Researcher: The target is a LytTr DNA-binding domain-containing protein from Bacillota: MRVDMNIAENIKEPYAVIHAGELTPEIAELAREISQFGTGKGIIIGNLDDRKVVINPESIVLIRVVVEKVYIVTDDDTYRVGKRMYELLEILGSGFMQVSKSAAINLKHLESVEPSFNGVMLLHMKNGEKEYISRKFVPQLKKYLGL

The starting design is a 68-residue minibinder: DPDELVDLSPEDARLALRMLARGEGLSAEEIVALRRQFRVELIEDGKRARVPPRHADEFRRLIRALAQ

Structure prediction before any mutation:
């Protein structure tokens, strides 16, 4: 990709314009990365006891909402986070999928899916965590899995 | 005590009543299987629901998913 720079003292805040013939997934991802550059908006802070931990997105197995509190589950720990689930999903991107009103999973950590009651399905995560996907979200997961 | 039952929240007890006593969206066979799998008890005419502690989180997740 060609990049042109305009550096001038009269420019108060940096901005970017992407010129493309079509909107591809790669261009959309680049635009998202540019919009988050230097802002800290993409940083996820987890709380474990009295510690604040910068959470590596790749370590996240799933996100849960329990009594209006948002939690991130990793292989090792469960962290309380200050962000709402929809805010986390915006930061984390397409590698994560909402599976119910109160849960989202990291698709890279999904091990298996099995039927449950009344069209609900049980998800098995690679770390042994289990989560249910509600009927509303089942079609999206099946499309992802090519089922 | 692993066999001690714990109460679900009032909200979850109402969902359990809807799913297990009133059969909303479940077949009779599914209700029997669910009661057996989670050992859930409805008491006080369905105003309270109790489960073994080891099943509480999974049962809550299931009934909430069923209600969606």
């Amino acid at each position: 990709m060609r990049v042109d720079m305009n550096i001038a003292e009269n420019i108060k805040e940096p901005y970017a314009v992407i010129h493309a013939g079509e909107l591809t997934p790669e261009i959309a991802e680049l635009a998202r990365e540019i919009s988050q550059f230097g802002t800290g908006k993409g940083i996820i802070i987890g709380n474990l006891d009295d510690r604040k931990v910068v959470i590596n997105p790749e370590s996240i197995v799933l996100i849960r909402v329990v009594v209006e509190k948002v939690y991130i589950v990793t292989d090792d720990d469960t962290y309380r986070v200050g962000k709402r689930m929809y805010e986390l999903l915006e930061i984390l991107g397409s590698g994560f999928m909402q599976v119910s009103k109160s849960a989202a999973i990291n698709l890279k950590h999904l091990e298996s899916v099995e039927p449950s009651f009344n069209g609900v399905m049980l998800l098995h995560m690679k770390n042994g965590e289990k989560e249910y996907i509600s009927r509303k979200f089942v079609p999206q997961l099946k499309k992802y899995l090519g089922l | 005590d692993p066999d001690e039952l714990v109460d679900l929240s009032p909200e979850d007890a109402r969902l359990a009543l809807r799913m297990l006593a009133r059969g909303e969206g479940l077949s009779a066979e599914e209700i029997v299987a669910l009661r057996r799998q989670f050992r859930v008890e409805l008491i006080e005419d369905g105003k309270r629901a109790r489960v073994p502690p080891r099943h509480a989180d999974e049962f809550r997740r299931l009934i909430r998913a069923l209600a969606q």

How does it sit?

Modeller: All structures and binding outcomes here are computed, not measured. The binder's Glu30, Ala33 and Leu34 in helix 2, with Leu62 and Leu66 in helix 3, surround the target's Phe117. Helix 3 also meets target Tyr132 and Val120, and the binder's terminal Gln68 reaches target Lys101 and Ser134. Each candidate is compared with the parent, the best design so far.

Researcher: Rate A33I as positive, negative or null for affinity.

Modeller: Null, by prediction, so the parent stays. Alanine and isoleucine both rest against target Phe117, and the extra bulk brings no new partner.

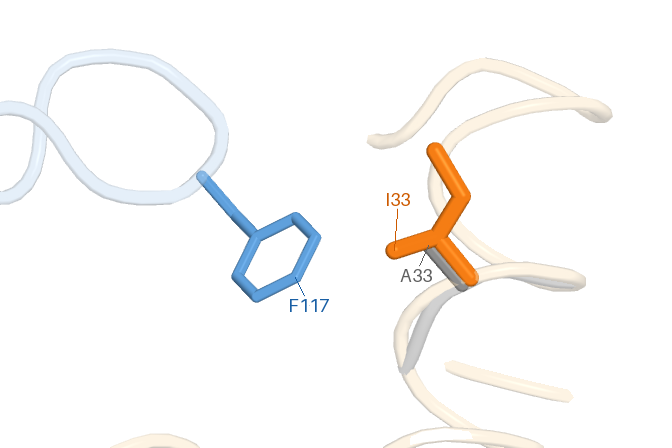
A33I beside target Phe117, with the old side chain gray, the new one orange and the target blue. In every panel, a dashed line is a polar contact in that particular model; the text follows the consensus of the predictions, so the two can differ.

Researcher: Should I prioritize F38G?

Modeller: No, predicted binding falls sharply. The binder's Phe38, in helix 2, only grazes target Tyr132, yet with glycine there is no reliable docking. The ring may support the binder's own structure.

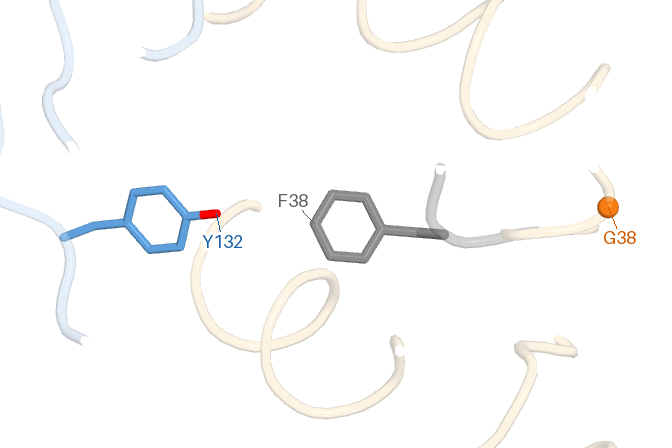
F38G overlaid on the parent's pose, near target Tyr132.

Researcher: Does L62S tend to improve or spoil binding?

Modeller: It is predicted to spoil it badly. The binder's Leu62 lies against both Phe117 and Tyr132 of the target. Small, polar serine probably cannot fill that greasy space, and the candidate's placement becomes uncertain.

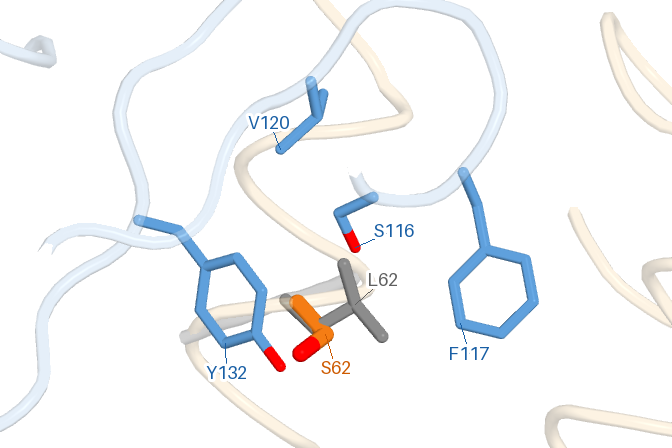
L62S overlaid on the parent's pose, near target Phe117 and Tyr132.

Researcher: How would you rate L34A/F38Q/L66I?

Modeller: Strongly negative in the prediction, with no dependable pose. In the parent, both leucines touch target Phe117, so these replacements may erode its hydrophobic surround while also removing the binder's Phe38 ring. Their effects cannot be separated.

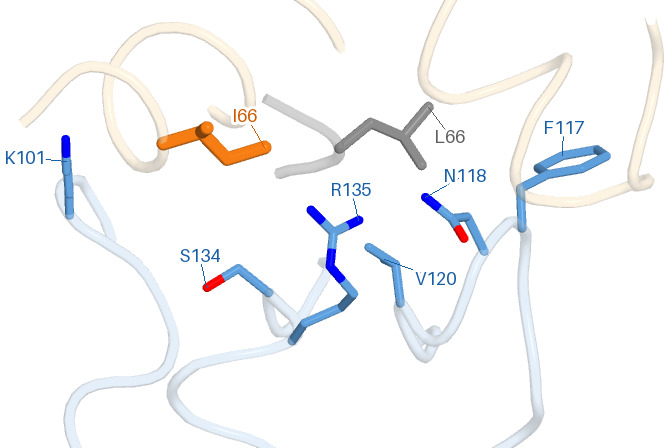
L66I overlaid on the parent's pose, near target Phe117 and Val120.

Researcher: Is A65L worth prioritizing?

Modeller: No, modelled binding falls. In helix 3, leucine keeps alanine's contacts with target Val120 and Ser134 and adds Tyr132. However, binder Leu66 loses target Phe117 and Val120, and binder Gln68 loses its hydrogen bond to target Lys101. The larger side chain seems to lever its neighbours away.

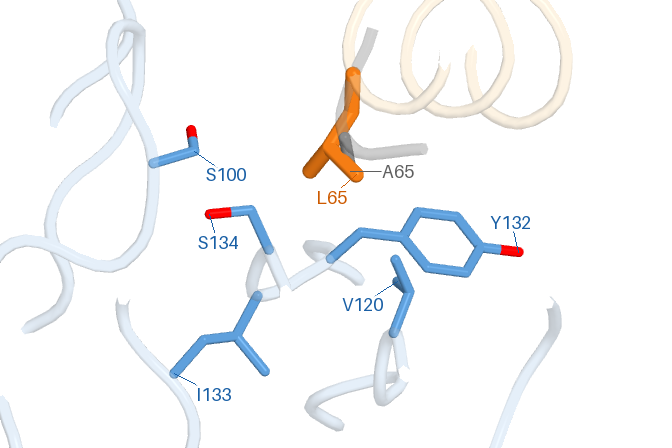
A65L with target Val120, Tyr132 and Ser134.

Researcher: Does L62M/L66E/Q68H help or hurt?

Modeller: It is expected to hurt, and no trustworthy arrangement emerges. Both helix 3 leucines that meet target Phe117 change, as does the hydrogen-bonding terminus. A charge beside that ring could be costly, but no single replacement can be blamed.

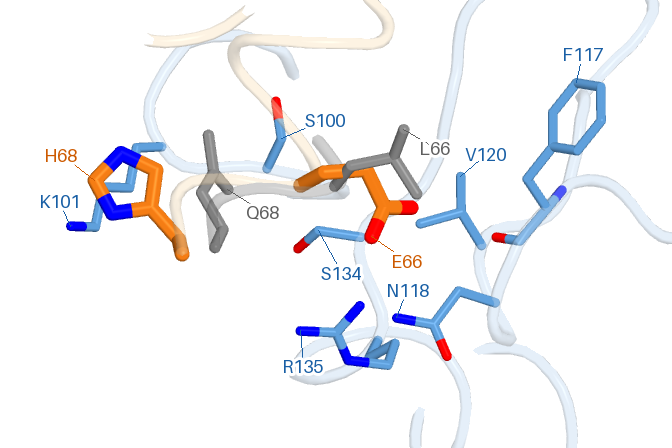
Q68H and L66E overlaid on the parent's pose, near target Lys101, Phe117 and Ser134.

Researcher: What is your rating for F38L?

Modeller: Strongly negative for predicted affinity. The light touch on target Tyr132 gives way to an uncertain pose. Leucine is still hydrophobic, so phenylalanine's size or flat shape probably matters.

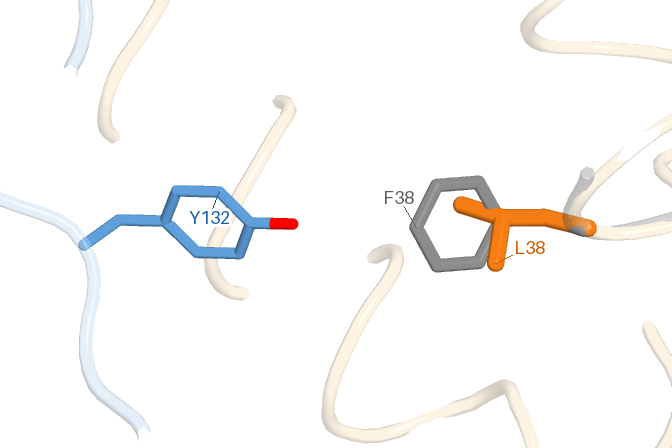
F38L near target Tyr132.

Researcher: Should A65Y be a priority?

Modeller: No, computed binding drops steeply, with no settled placement. Alanine fits against target Val120 and Ser134, and this result, like leucine's, suggests little spare room there.

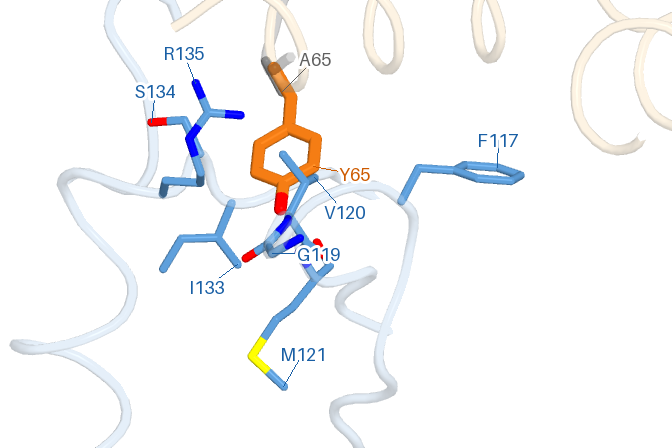
A65Y overlaid on the parent's pose, near target Val120 and Ser134.

Researcher: Would L66Y improve or spoil binding?

Modeller: Spoil it, the prediction says. Tyrosine touches target Asn118, giving up leucine's contacts with Phe117 and Val120 and its backbone hydrogen bond to Arg135. The binder's Glu30, Leu62 and Ala65 also lose contacts, suggesting that the ring disturbs the surrounding fit.

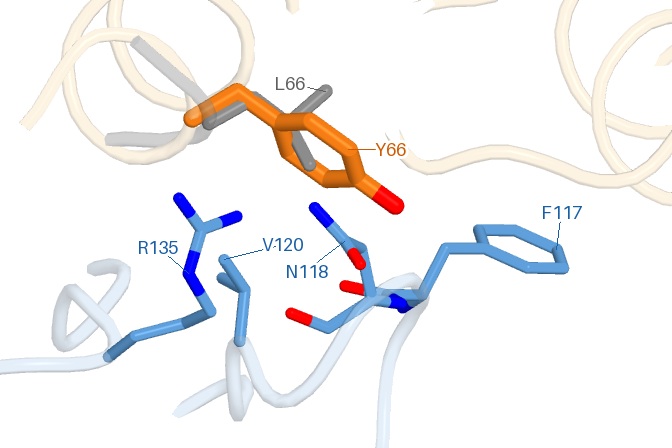
L66Y with target Phe117, Asn118, Val120 and Arg135.

Researcher: Positive, negative or null for L34M?

Modeller: Positive for predicted affinity, and this becomes the parent. Both side chains lean on target Phe117 from helix 2. Flexible methionine may fit the ring better, though the contacts alone don't explain the gain.

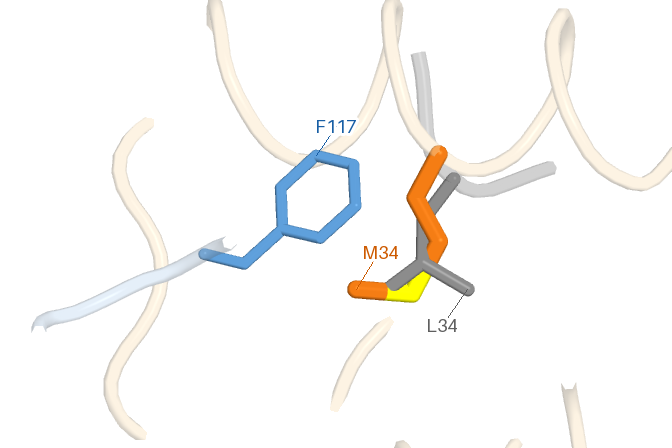
L34M beside target Phe117.

Researcher: Should I prioritize Q68D?

Modeller: Yes, predicted binding rises, and it is carried forward with Met34. Like glutamine, aspartate hydrogen-bonds to the target's Ser134 and Lys101 backbone. Its negative charge plausibly suits that lysine.

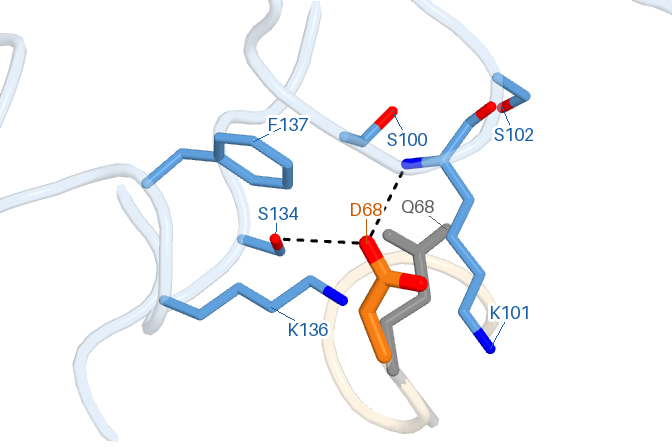
Q68D with target Lys101 and Ser134.

Researcher: Does E30L/A33Y/E58V tend to help or harm?

Modeller: It harms modelled binding greatly, leaving the docking unresolved. Binder Glu30 had hydrogen-bonded to the target's Asn118 backbone, and binder Glu58 had paired with target Lys130 and Tyr132. Nonpolar side chains cannot make those bonds, and tyrosine might crowd target Phe117, but each one's share is unknown.

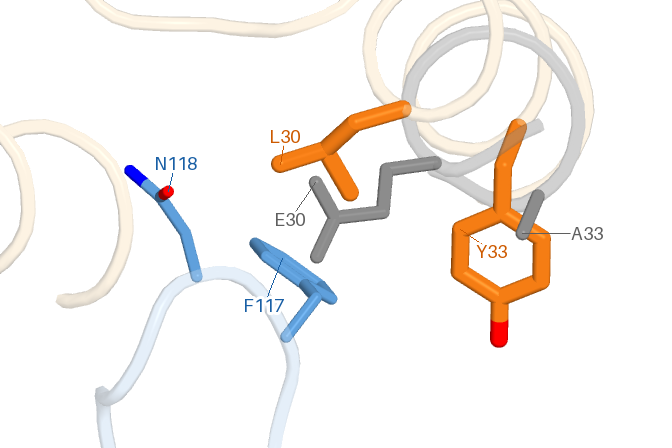
E30L and A33Y near target Phe117 and Asn118.

Researcher: Rate E30L/R61D/L62F.

Modeller: Strongly negative, as computed, with no convincing pose. Binder Arg61 sits near target Arg64, so reversing its charge looks attractive. Any benefit may be outweighed by losing binder Glu30's hydrogen bond or enlarging residue 62 against target Phe117 and Tyr132.

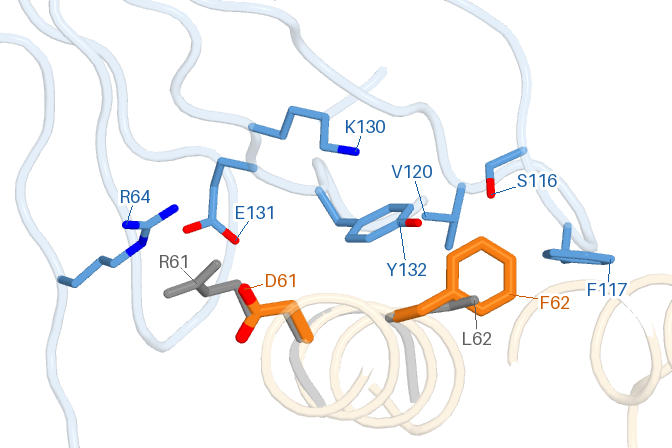
L62F and R61D overlaid on the parent's pose, near target Arg64, Phe117 and Tyr132.

Researcher: Does R18G/E24I/P53R deserve priority?

Modeller: Yes, expected binding rises, and all three replacements join the parent. They lie in helix 1, a loop and helix 3, respectively, and none touches the target consistently before or after. The effect may act through the binder's fold, but contacts don't explain it.

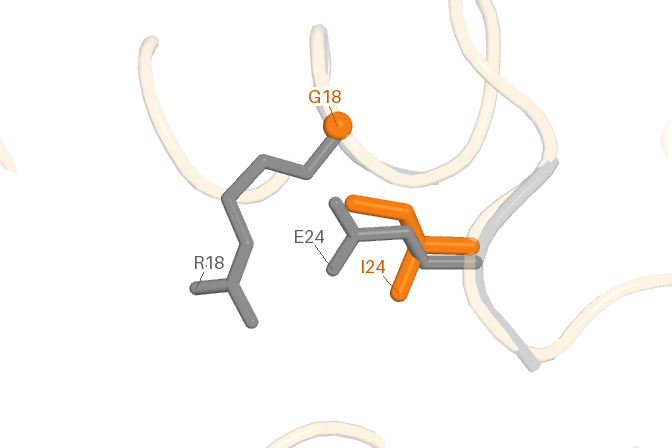
R18G and E24I, with no target residue close enough to draw.

Researcher: Is E30F likely to improve or spoil binding?

Modeller: To spoil it severely, by prediction. Phenylalanine touches target Phe117 and Asn118, and binder Leu26 and Gln37 gain contacts, but the hydrogen bond to the Asn118 backbone disappears. That bond seems worth more than the added packing.

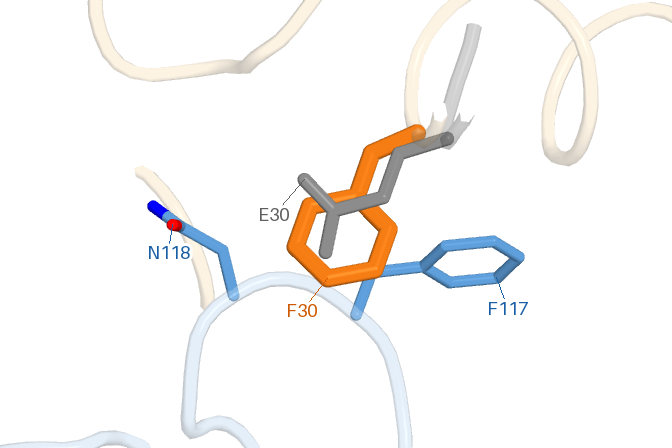
E30F with target Phe117 and Asn118.

Researcher: How does D68L rate?

Modeller: Strongly negative for modelled affinity. In this parent, Asp68 has a salt bridge to target Lys101 as well as its hydrogen bonds. Leucine lies against target Ser100, Lys101, Ser134 and Phe137 but makes none of those bonds, apparently a poor trade at a polar site.

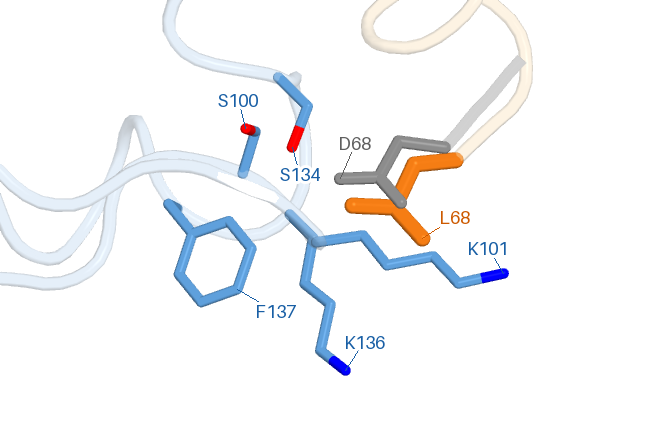
D68L with target Ser100, Lys101, Ser134 and Phe137.

Researcher: Should I prioritize K47P?

Modeller: No particular reason; predicted binding is about the same, and the parent keeps lysine. Neither residue at this strand position makes lasting contact with the target.

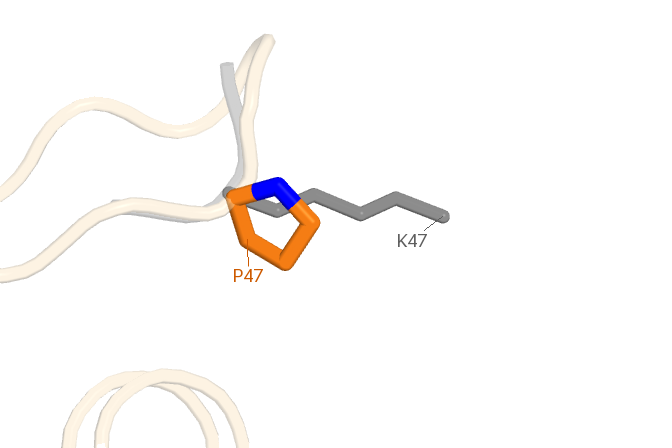
K47P, with no target residue close enough to draw.

Researcher: Would E58Y help or hurt?

Modeller: It is predicted to hurt greatly, and the binder cannot be placed reliably. In helix 3, Glu58 forms a salt bridge with target Lys130 and a hydrogen bond with Tyr132. Bulky, neutral tyrosine probably cannot serve both partners.

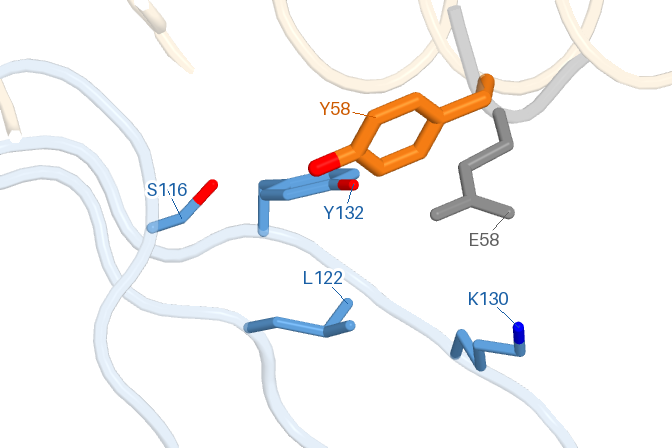
E58Y overlaid on the parent's pose, near target Lys130 and Tyr132.

Researcher: Rate F38Y for affinity.

Modeller: Negative, according to the prediction, although a faint contact with target Tyr132 becomes a hydrogen bond. Keeping the ring appears less damaging than glycine or leucine, but the hydroxyl may be awkward to bury.

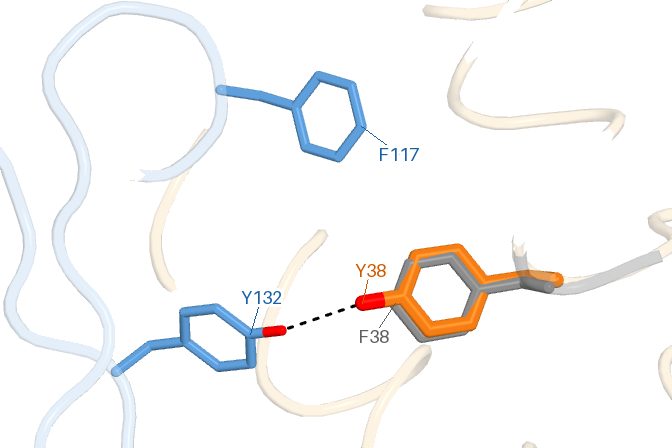
F38Y with target Phe117 and Tyr132.

Researcher: Which design comes out best overall?

Modeller: The one carrying R18G/E24I/L34M/P53R/Q68D, which has a confidently modelled interface and is predicted to bind far better than the start.

Its sequence is: DPDELVDLSPEDARLALGMLARGIGLSAEEIVAMRRQFRVELIEDGKRARVPRRHADEFRRLIRALAD

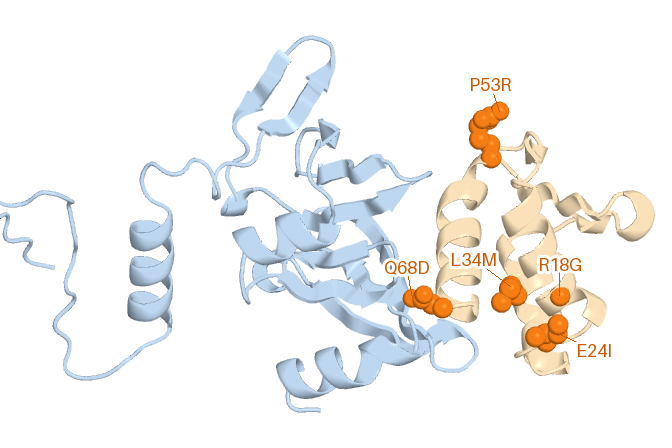
The final complex, with the target pale blue, the binder pale orange and side chains that differ from the start as orange spheres.

Researcher: What does this target want from a binder?

Modeller: The predictions favor a hydrophobic cradle for target Phe117, built from binder Met34, Leu62 and Leu66, with alanine or isoleucine at 33. Around it they favor acidic side chains on the binder: Glu30 for the target's Asn118 backbone, Glu58 for its Lys130 and Tyr132, and Asp68 for its Lys101 and Ser134. They also prefer a small residue at binder position 65 and phenylalanine at 38, despite its slight contact.

They argue against serine at 62, tyrosine at 66, bulk at 65, and trading the acidic anchors for hydrophobic or aromatic side chains, even where that adds contacts.